The target was a DUF4625 domain-containing protein from a Bacteroidota bacterium, and the sequence used may represent just one domain of it. Its binding site lay across a set of strands bearing aromatic and aliphatic side chains, together with two loops, one partly hydrophobic and the other rich in charged residues.

The target sequence was: MKKFIPLISILTIIAFSCAKDQKATIRFCDFISLNEPCIGESTEFPVKSKVWVLLKLNTPSNGETITGNLYALNGNKKVFIGAQDFKLDPGESYAIDYMVFNDRGEFMVEFINEEGNSLVKKRIKIL

The binder was a nanobody, which started as: QVQLQESGGGLVQAGGSLRLSCAASGNTNSLYRMGWYRQAPGKEREFVAAIHPVLEPAYADSVKGRFTISRDNAKNTVYLQMNSLKPEDTAVYYCASNNKEYWGQGTQVTVSS

Computed backbone of the complex, before any changes:
């Protein structure tokens, strides 16, 4: 009884703190347009489809480049497979671009600033 | 592809107003961002304003409170309302779409003192 309560509390705090400390959000969409901000929002997409990425910063950009790092997830391993820069003009809070995944599997998209600090990360499954 | 055409530029006295228009044609369903940029002689092209899908517009600090970007109901035309114009606003103004993949030819704005 005593040992379970502290361990559960520690794990809950760590998970909650990681979610609370993210400085941006990622949405994956089938389509984005001026009229339709995110159609077909999902975390699962077909291989070789365009996966639209809506990145929202919690604080407006000062004009620095934000890099989306892409990792393949294989069991316990995280393998870097590419990067894509998302540039925002000063004062913008949103960046929009698409990614195409050529292989099936589970991936992690992580956005970092020019200093290398992680802003947000999100898993995506390619079917 | 998308074609962009700016209009509404001209000569205006300091303190005056102009309204720029950017008309988009072609594959306009692919548009997810519209923005205004400007380039004065001998200077780098600089950001002015942008509009995103149903999202808060963004402005360069130098134009905040004086310029307003908007989009009409047809959603293929974006406007830049420029008020309290200064000689420093003199430039060629360009419309750009998406991640600056498509550009118009520009429209000259000249603000005399």
């Amino acid at each position: 009884m005593k040992k379970f309560i502290p361990l559960i509390s520690i794990l809950t705090i760590i998970a909650f703190s990681c979610a609370k400390d993210q400085k941006a959000t990622i949405r994956f969409c089938d389509f984005i347009s001026l009229n339709e901000p995110c159609i077909g929002e999902s975390t699962e997409f077909p291989v070789k489809s365009k996966v639209w990425v809506l990145l929202k910063l919690n604080t407006p950009s000062n004009g620095e480049t934000i890099t989306g790092n892409l990792y393949a997830l294989n069991g316990n391993k995280k393998v870097f497979i590419g990067a894509q820069d998302f540039k925002l003009d000063p004062g913008e809070s949103y960046a929009i671009d698409y990614m195409v995944f050529n292989d099936r599997g589970e991936f992690m998209v992580e956005f970092i600033n020019e200093e290398g600090n992680s802003l947000v990360k999100k898993r995506i499954k390619i079917l | 592809q998308v074609q962009l055409q700016e209009s509404g530029g001209g000569l205006v006295q300091a303190g005056g107003s102009l309204r720029l228009s950017c008309a988009a044609s072609g594959n306009t369903n692919s548009l997810y961002r519209m923005g205004w940029y400007r380039q004065a002689p001998g200077k780098e092209r600089e950001f002015v304003a942008a509009i995103h899908p149903v999202l808060e517009p963004a402005y360069a600090d130098s134009v905040k409170g004086r310029f307003t970007i908007s989009r009409d109901n047809a959603k293929n035309t974006v406007y830049l309302q420029m008020n309290s114009l200064k000689p420093e606003d003199t430039a060629v103004y360009y419309c750009a779409s998406n991640n600056k993949e498509y550009w118009g030819q520009g429209t000259q704005v000249t603000v005399s003192s």

A structure prediction model supplied every structure and every effect on binding described here, and none of them was measured. Residues are numbered sequentially along each chain, without an antibody numbering scheme.

In the starting model, the binder's Tyr32, in CDR1, rested on a hydrophobic patch formed by target Ile32, Trp52 and Ile96. Pro53 and Val54 of CDR2 lay against the target loop running from Ile32 to Pro37. On the other loop, the target's acidic Asp89 and Glu92 met the binder's Arg33, Tyr37, His52 and Lys100. Each step made one or two replacements in the running best, which at first was this starting design.

The first step was Pro53→Phe in CDR2, and the predicted effect was strongly negative. The proline had nestled against target Ser33, Leu34, Pro37 and Ile96, whereas with phenylalanine the nanobody could no longer be placed reliably. A large aromatic ring probably fitted poorly where a compact, rigid residue had been.

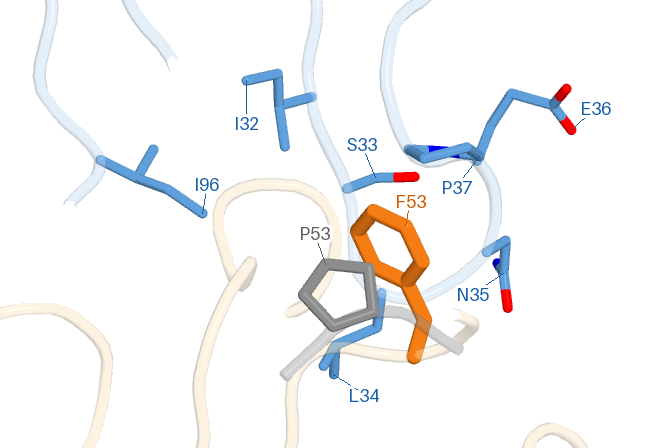
Pro53→Phe is shown with the old side chain in gray, the new one in orange and target residues, including Ser33, Leu34, Pro37 and Ile96, in blue. Only one of the repeated predictions is pictured each time, with dashes for its possible hydrogen bonds; some don't hold up in repeat predictions, and the text doesn't count them.

The next step paired Pro53→Phe with Glu101→Asp in CDR3, and it came out far behind in the prediction. Again there was no dependable binding arrangement. Binder Glu101 had made no lasting contact with the target, and shortening it did not rescue the phenylalanine.

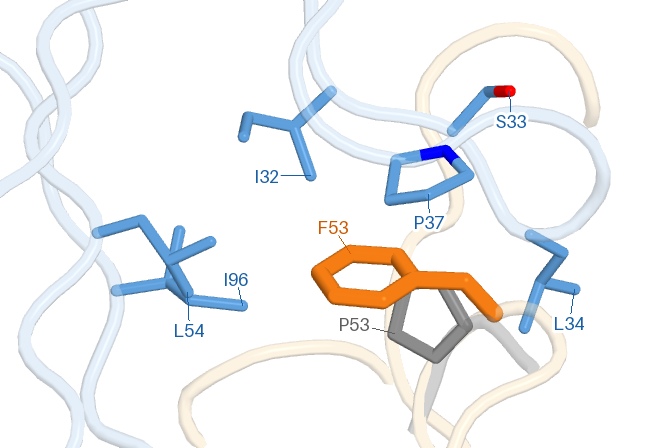
Pro53→Phe is shown among target Ile32, Ser33, Leu34, Pro37, Leu54 and Ile96.

With His52→Phe in CDR2, predicted affinity decreased sharply. The histidine had leaned on target Glu92 and hydrogen-bonded to it, and without it the model could not settle on a complex. Phenylalanine offers a ring but no hydrogen-bond donor, which suggested that the polar link mattered.

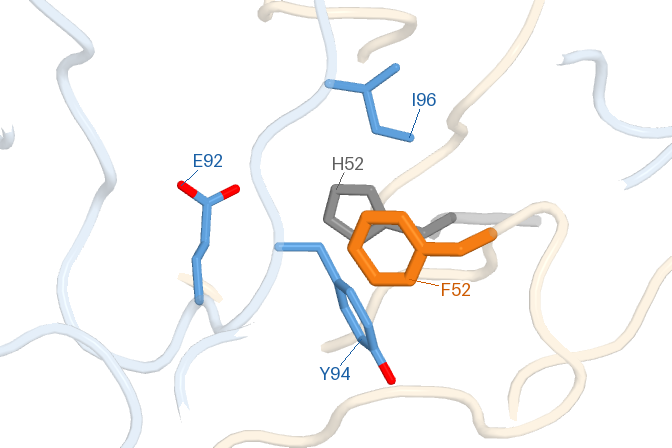
His52→Phe appears beside target Glu92, Tyr94 and Ile96.

Tyr32→Gly together with Pro53→Val was predicted to be severely damaging. The pair removed both the ring covering the target's hydrophobic patch and the proline against the neighbouring loop, and the binder's placement became uncertain. Either loss could have been responsible.

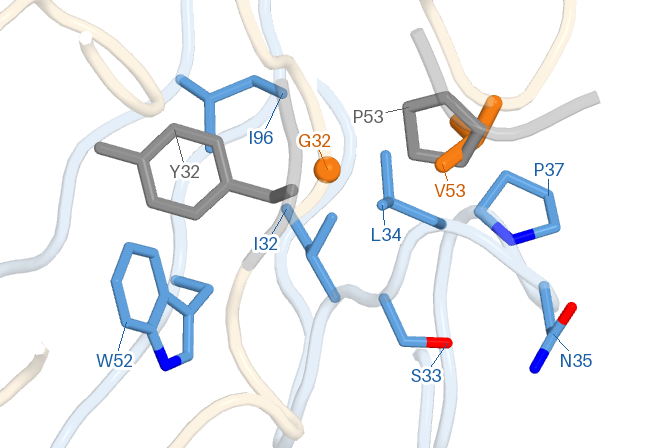
Tyr32→Gly and Pro53→Val are drawn with target Ile32, Leu34, Pro37, Trp52 and Ile96.

Then came Tyr32→Phe with His52→Tyr, and this design came out ahead in the prediction. Phe32 still covered target Ile32, Trp52 and Ile96, so those contacts did not need a hydroxyl. Tyr52 kept the hydrogen bond to target Glu92 and lay against Tyr94, while the binder's framework Phe47 gained contact with Glu92. Unlike phenylalanine, tyrosine at 52 supplies a donor as well as a ring, a plausible advantage, although neither replacement was tested alone. Both were carried forward in the new running best.

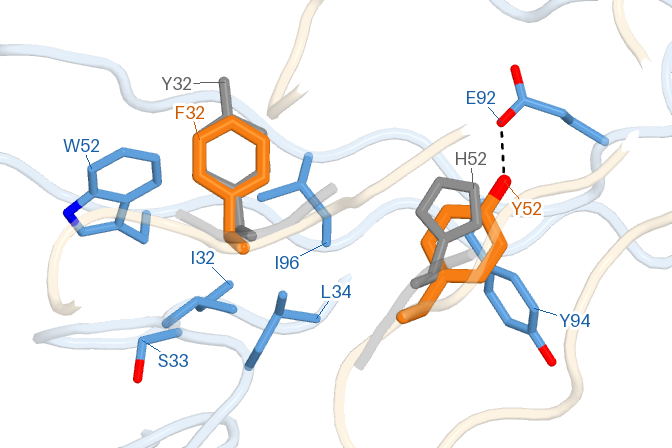
Tyr32→Phe and His52→Tyr are shown with target Ile32, Trp52, Glu92, Tyr94 and Ile96.

On that background, Ile51→Tyr with Pro53→Phe had a negative predicted effect. Ile51 had only grazed target Leu34, and the tyrosine found no steady partner. Phe53 touched target Leu34 and Asn35 but gave up Ser33 and Pro37, and the binder's framework Arg71 lost its hold on Leu34. The added bulk may have disturbed how the binder sat against this loop.

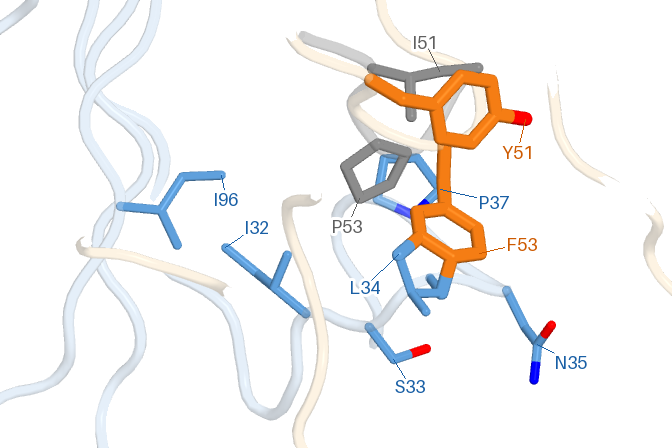
Ile51→Tyr and Pro53→Phe appear near target Ser33, Leu34, Asn35 and Pro37.

Asn29→Arg, in CDR1, was predicted to be advantageous, and it joined the running best. The asparagine had brushed target Phe31, Ser33 and Asn35, and the arginine merely brushed Phe31 and Ser33. These faint contacts did not explain the gain.

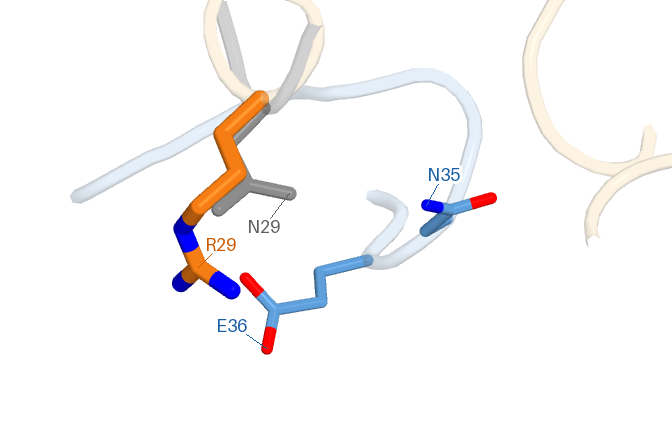
Asn29→Arg is drawn with target Asn35 and Glu36.

The following step combined Arg33→Ile in CDR1 with Val54→Tyr in CDR2, and predicted affinity decreased greatly. Ile33 reached target Ile96, and Tyr54 spread from Pro37 onto Asn35 and Glu36. However, the arginine's salt bridges to target Asp89 and Glu92 were gone. The binder's Tyr37 switched from Asp89 to Glu92, and its Tyr52 lost the hydrogen bond to Glu92. The new packing apparently could not make up for this disrupted polar network.

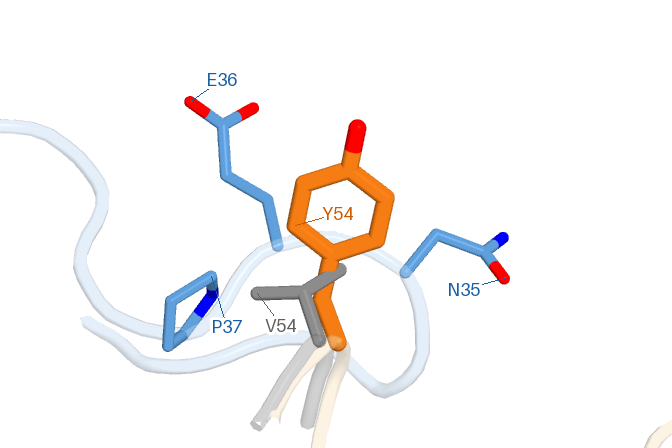
Val54→Tyr is shown beside target Asn35, Glu36 and Pro37.

Arg29→Glu with Lys100→Asn in CDR3 was predicted to be tolerated, with no clear change, so the running best stayed as it was. Position 29 skimmed target Phe31 and Ser33 with either charge. Asn100 lost the lysine's salt bridge to target Asp89, which suggested that this bridge contributed little, unless the two replacements offset each other.

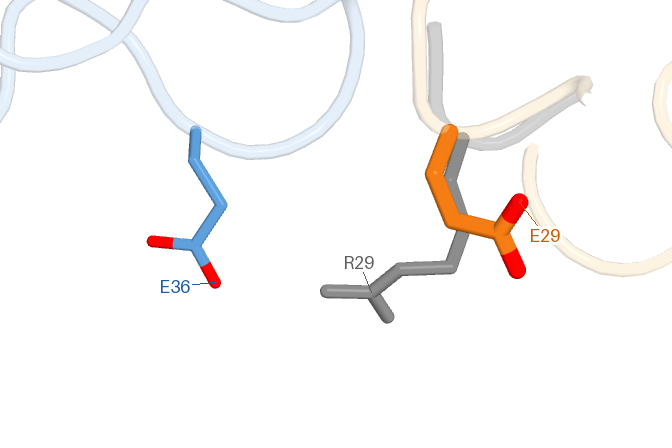
Arg29→Glu appears with target Glu36.

Arg33→Leu with Val54→Tyr came out far behind in the prediction. Tyr54 lay on target Pro37 as the valine had, while Leu33 hardly reached Leu34. The salt bridges to target Asp89 and Glu92 vanished again, and the binder's Tyr37 and Tyr52 were disturbed as before. That pointed to the missing arginine, though both steps also shared Tyr54.

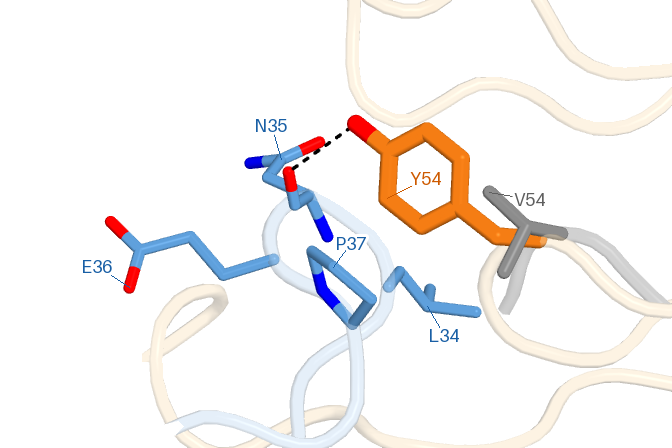
Val54→Tyr is drawn with target Leu34, Asn35, Glu36 and Pro37.

For Arg29→Met alone, the predicted effect was large and negative. Methionine settled onto target Phe31, and the binder's Leu55 and Asn73 gained contacts with the adjoining loop, but its Leu31 and Arg71 lost their hydrogen bonds to the backbone of target Leu34. A hydrophobic residue here may have drawn CDR1 into a less favorable position. Closer contact at one spot did not make a better interface overall.

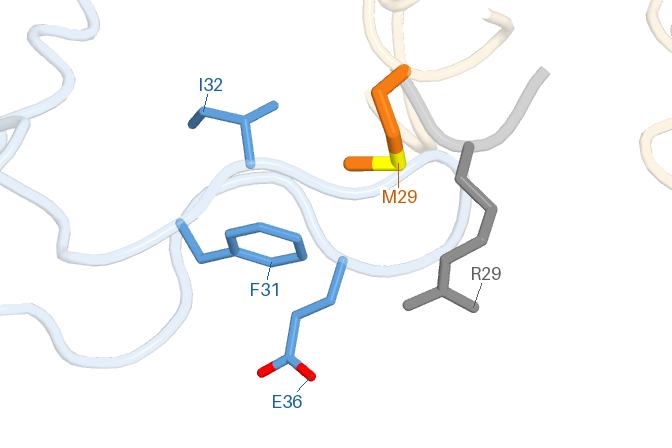
Arg29→Met is shown with target Phe31, Ile32 and Glu36.

Next were Val54→Gly and Lys100→Arg, and predicted affinity increased greatly. Where lysine had paired only with target Asp89, arginine bridged to both Asp89 and Glu92 and lay against Lys87. Its broad guanidinium group is well suited to sharing neighbouring carboxylates.

Gly54 only skimmed target Asn35 and Pro37, but the adjacent Pro53 traded target Ser33 for Ile32, Asn35 and Glu36, while binder Leu31 let go of Leu34. Glycine may have given CDR2 the freedom to reseat itself. The credit could not be divided between the replacements, and both entered the running best.

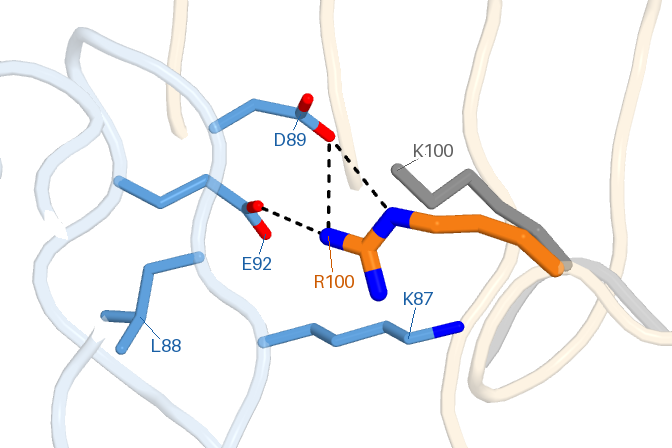
Lys100→Arg appears among target Lys87, Leu88, Asp89 and Glu92.

Phe32→Ile with Leu55→Met in CDR2 was predicted to be highly damaging. Both positions kept their target partners: the hydrophobic patch for 32, and Pro37, Leu54 and Tyr94 for 55. Elsewhere, binder Pro53 slipped off target Asn35 and Glu36, and binder Asn99 lost its hydrogen bond to the Ile96 backbone. Side-chain shape seemed to matter beyond hydrophobicity, perhaps by positioning the neighbouring residues.

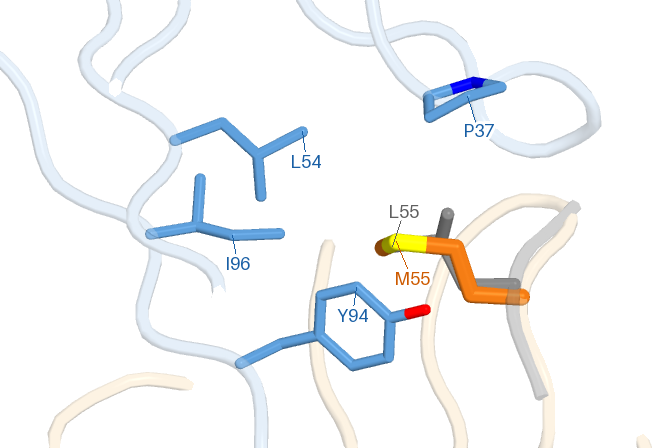
Leu55→Met is drawn with target Pro37, Leu54, Tyr94 and Ile96.

The step with Tyr59→Gln in CDR2 and Asn99→Asp in CDR3 came out behind in the prediction. Position 59 stayed in marginal contact with target Gly91. Asp99 lost the hydrogen bond to the backbone of target Ile96 and only grazed Lys87. Aspartate lacks the amide's donor and brings negative charge toward an already acidic surface, which made it the likelier cause.

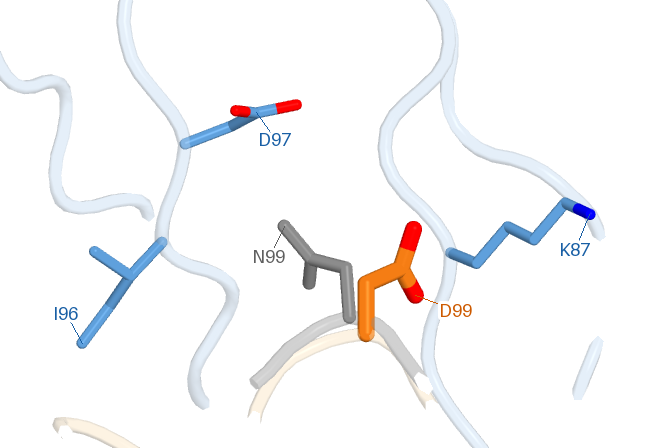
Asn99→Asp is shown near target Lys87, Ile96 and Asp97.

Arg29→His left predicted affinity about the same and was not carried forward. Both side chains made only glancing contact with target Leu34, consistent with a peripheral position that accepted several polar residues.

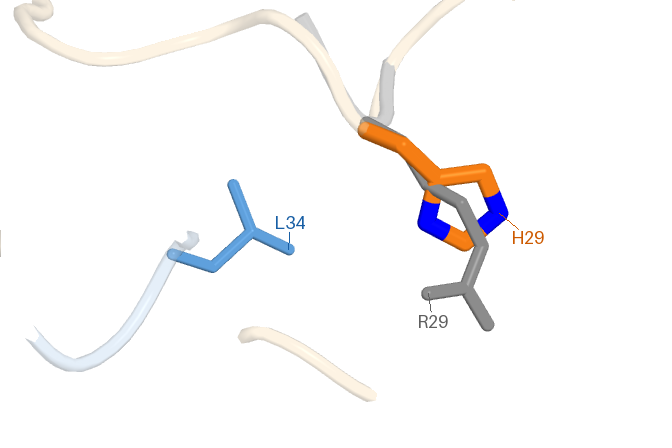
Arg29→His appears beside target Leu34.

With Pro53→Leu, the predicted effect was strongly negative. Leucine kept target Leu34, Asn35 and Glu36 and exchanged Ile32 for Pro37, but the binder's framework Asn73 lost its contacts with Leu34 and Asn35. Proline's small size and constrained backbone probably held CDR2 in a shape that the alternatives did not reproduce.

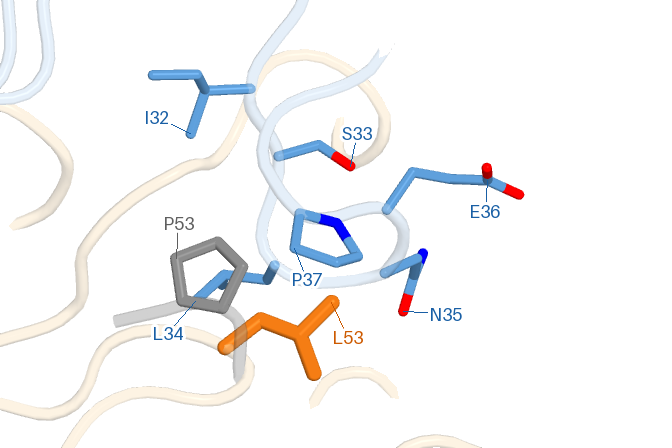
Pro53→Leu is drawn along the target loop from Ile32 to Pro37.

When Thr28→Val in CDR1 was combined with Asn99→Arg, predicted affinity decreased. Position 28 lost a faint touch on target Leu34. Arg99 formed a salt bridge with target Asp97 in place of the hydrogen bond to the Ile96 backbone, and the binder's Pro53 and Leu55 each lost some packing. The charge pair may have been worth less than the fit that asparagine allowed.

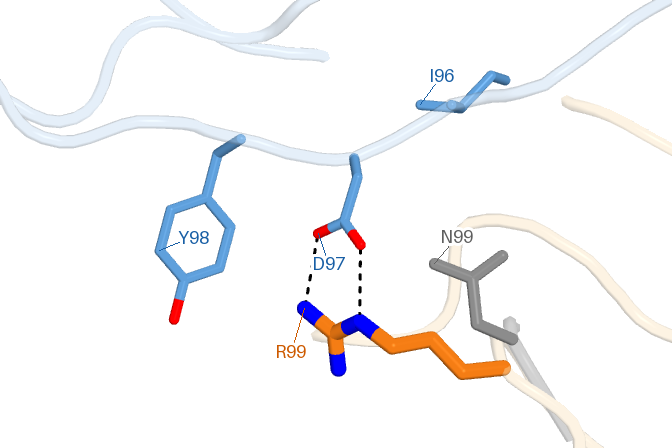
Asn99→Arg is shown with target Ile96, Asp97 and Tyr98.

Arg33→Ser with Leu55→Asn was predicted to be damaging. Serine gave up the salt bridges to target Asp89 and Glu92 and scarcely reached Leu34. Asn55 left target Pro37, Leu54 and Tyr94 for a backbone hydrogen bond with Leu34, and the whole binder shifted. Its Tyr37 and Tyr52 lost their usual hydrogen bonds, as they had whenever Arg33 was replaced.

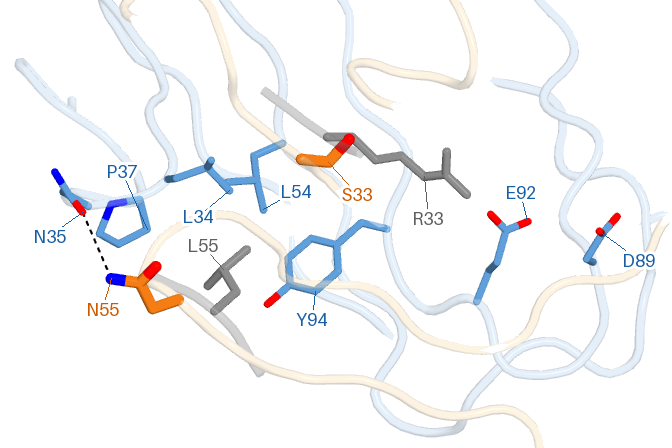
Arg33→Ser and Leu55→Asn appear with target Leu34, Pro37, Leu54, Asp89, Glu92 and Tyr94.

Leu55→Met with Arg100→Trp came out behind in the prediction. Methionine held target Leu54 and Tyr94 but not Pro37, and binder Pro53 slid along the target loop. Tryptophan still lay against target Lys87 but could not form salt bridges with Asp89 and Glu92, so bulk was probably no substitute for arginine's charged group.

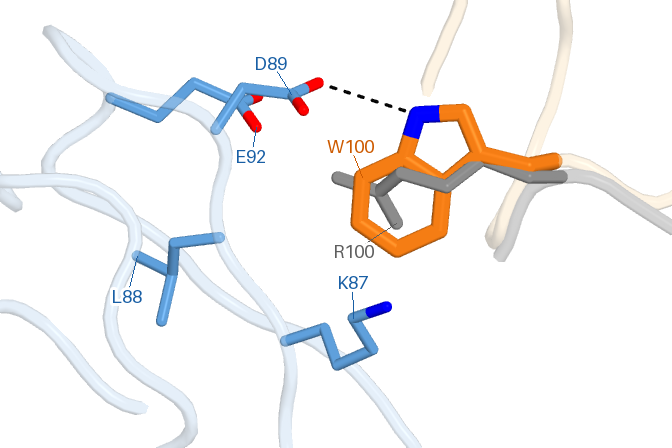
Arg100→Trp is drawn among target Lys87, Leu88, Asp89 and Glu92.

The best design overall therefore carried Asn29→Arg, Tyr32→Phe, His52→Tyr, Val54→Gly and Lys100→Arg. It came out far ahead of the start in the prediction, with a confidently modelled interface.

Its sequence was: QVQLQESGGGLVQAGGSLRLSCAASGNTRSLFRMGWYRQAPGKEREFVAAIYPGLEPAYADSVKGRFTISRDNAKNTVYLQMNSLKPEDTAVYYCASNNREYWGQGTQVTVSS

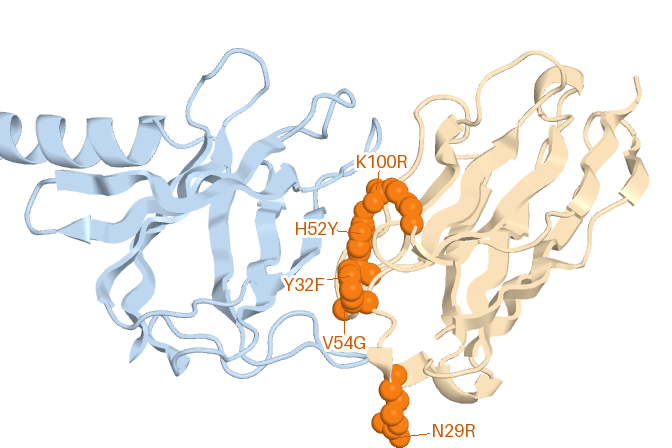
The whole final complex is shown with the target in pale blue, the binder in pale orange and the side chains that differ from the start as orange spheres.

So what did this target want from a binder? At its acidic Asp89 and Glu92, the predictions favored arginines at binder positions 33 and 100, supported by hydrogen bonds from Tyr37 and Tyr52 and by packing from Phe47. On its hydrophobic surface, they favored an aromatic ring at binder position 32, over target Ile32, Trp52 and Ile96, and leucine at 55, against target Pro37, Leu54 and Tyr94. Along the loop around target Leu34, they favored a compact CDR2 with Pro53 and Gly54, backed by framework Arg71 and Asn73. At binder position 99 they favored asparagine, bonded to the target's backbone, and at 29 a polar residue such as arginine or histidine.

The clearest things to avoid in the binder, each predicted to be damaging on its own, were a bulky residue at 53, a ring without a donor at 52 and methionine at 29. Paired replacements also argued, less directly, against removing Arg33, the ring at 32 or Leu55, and against tyrosine at 54, a charge at 99 or tryptophan at 100.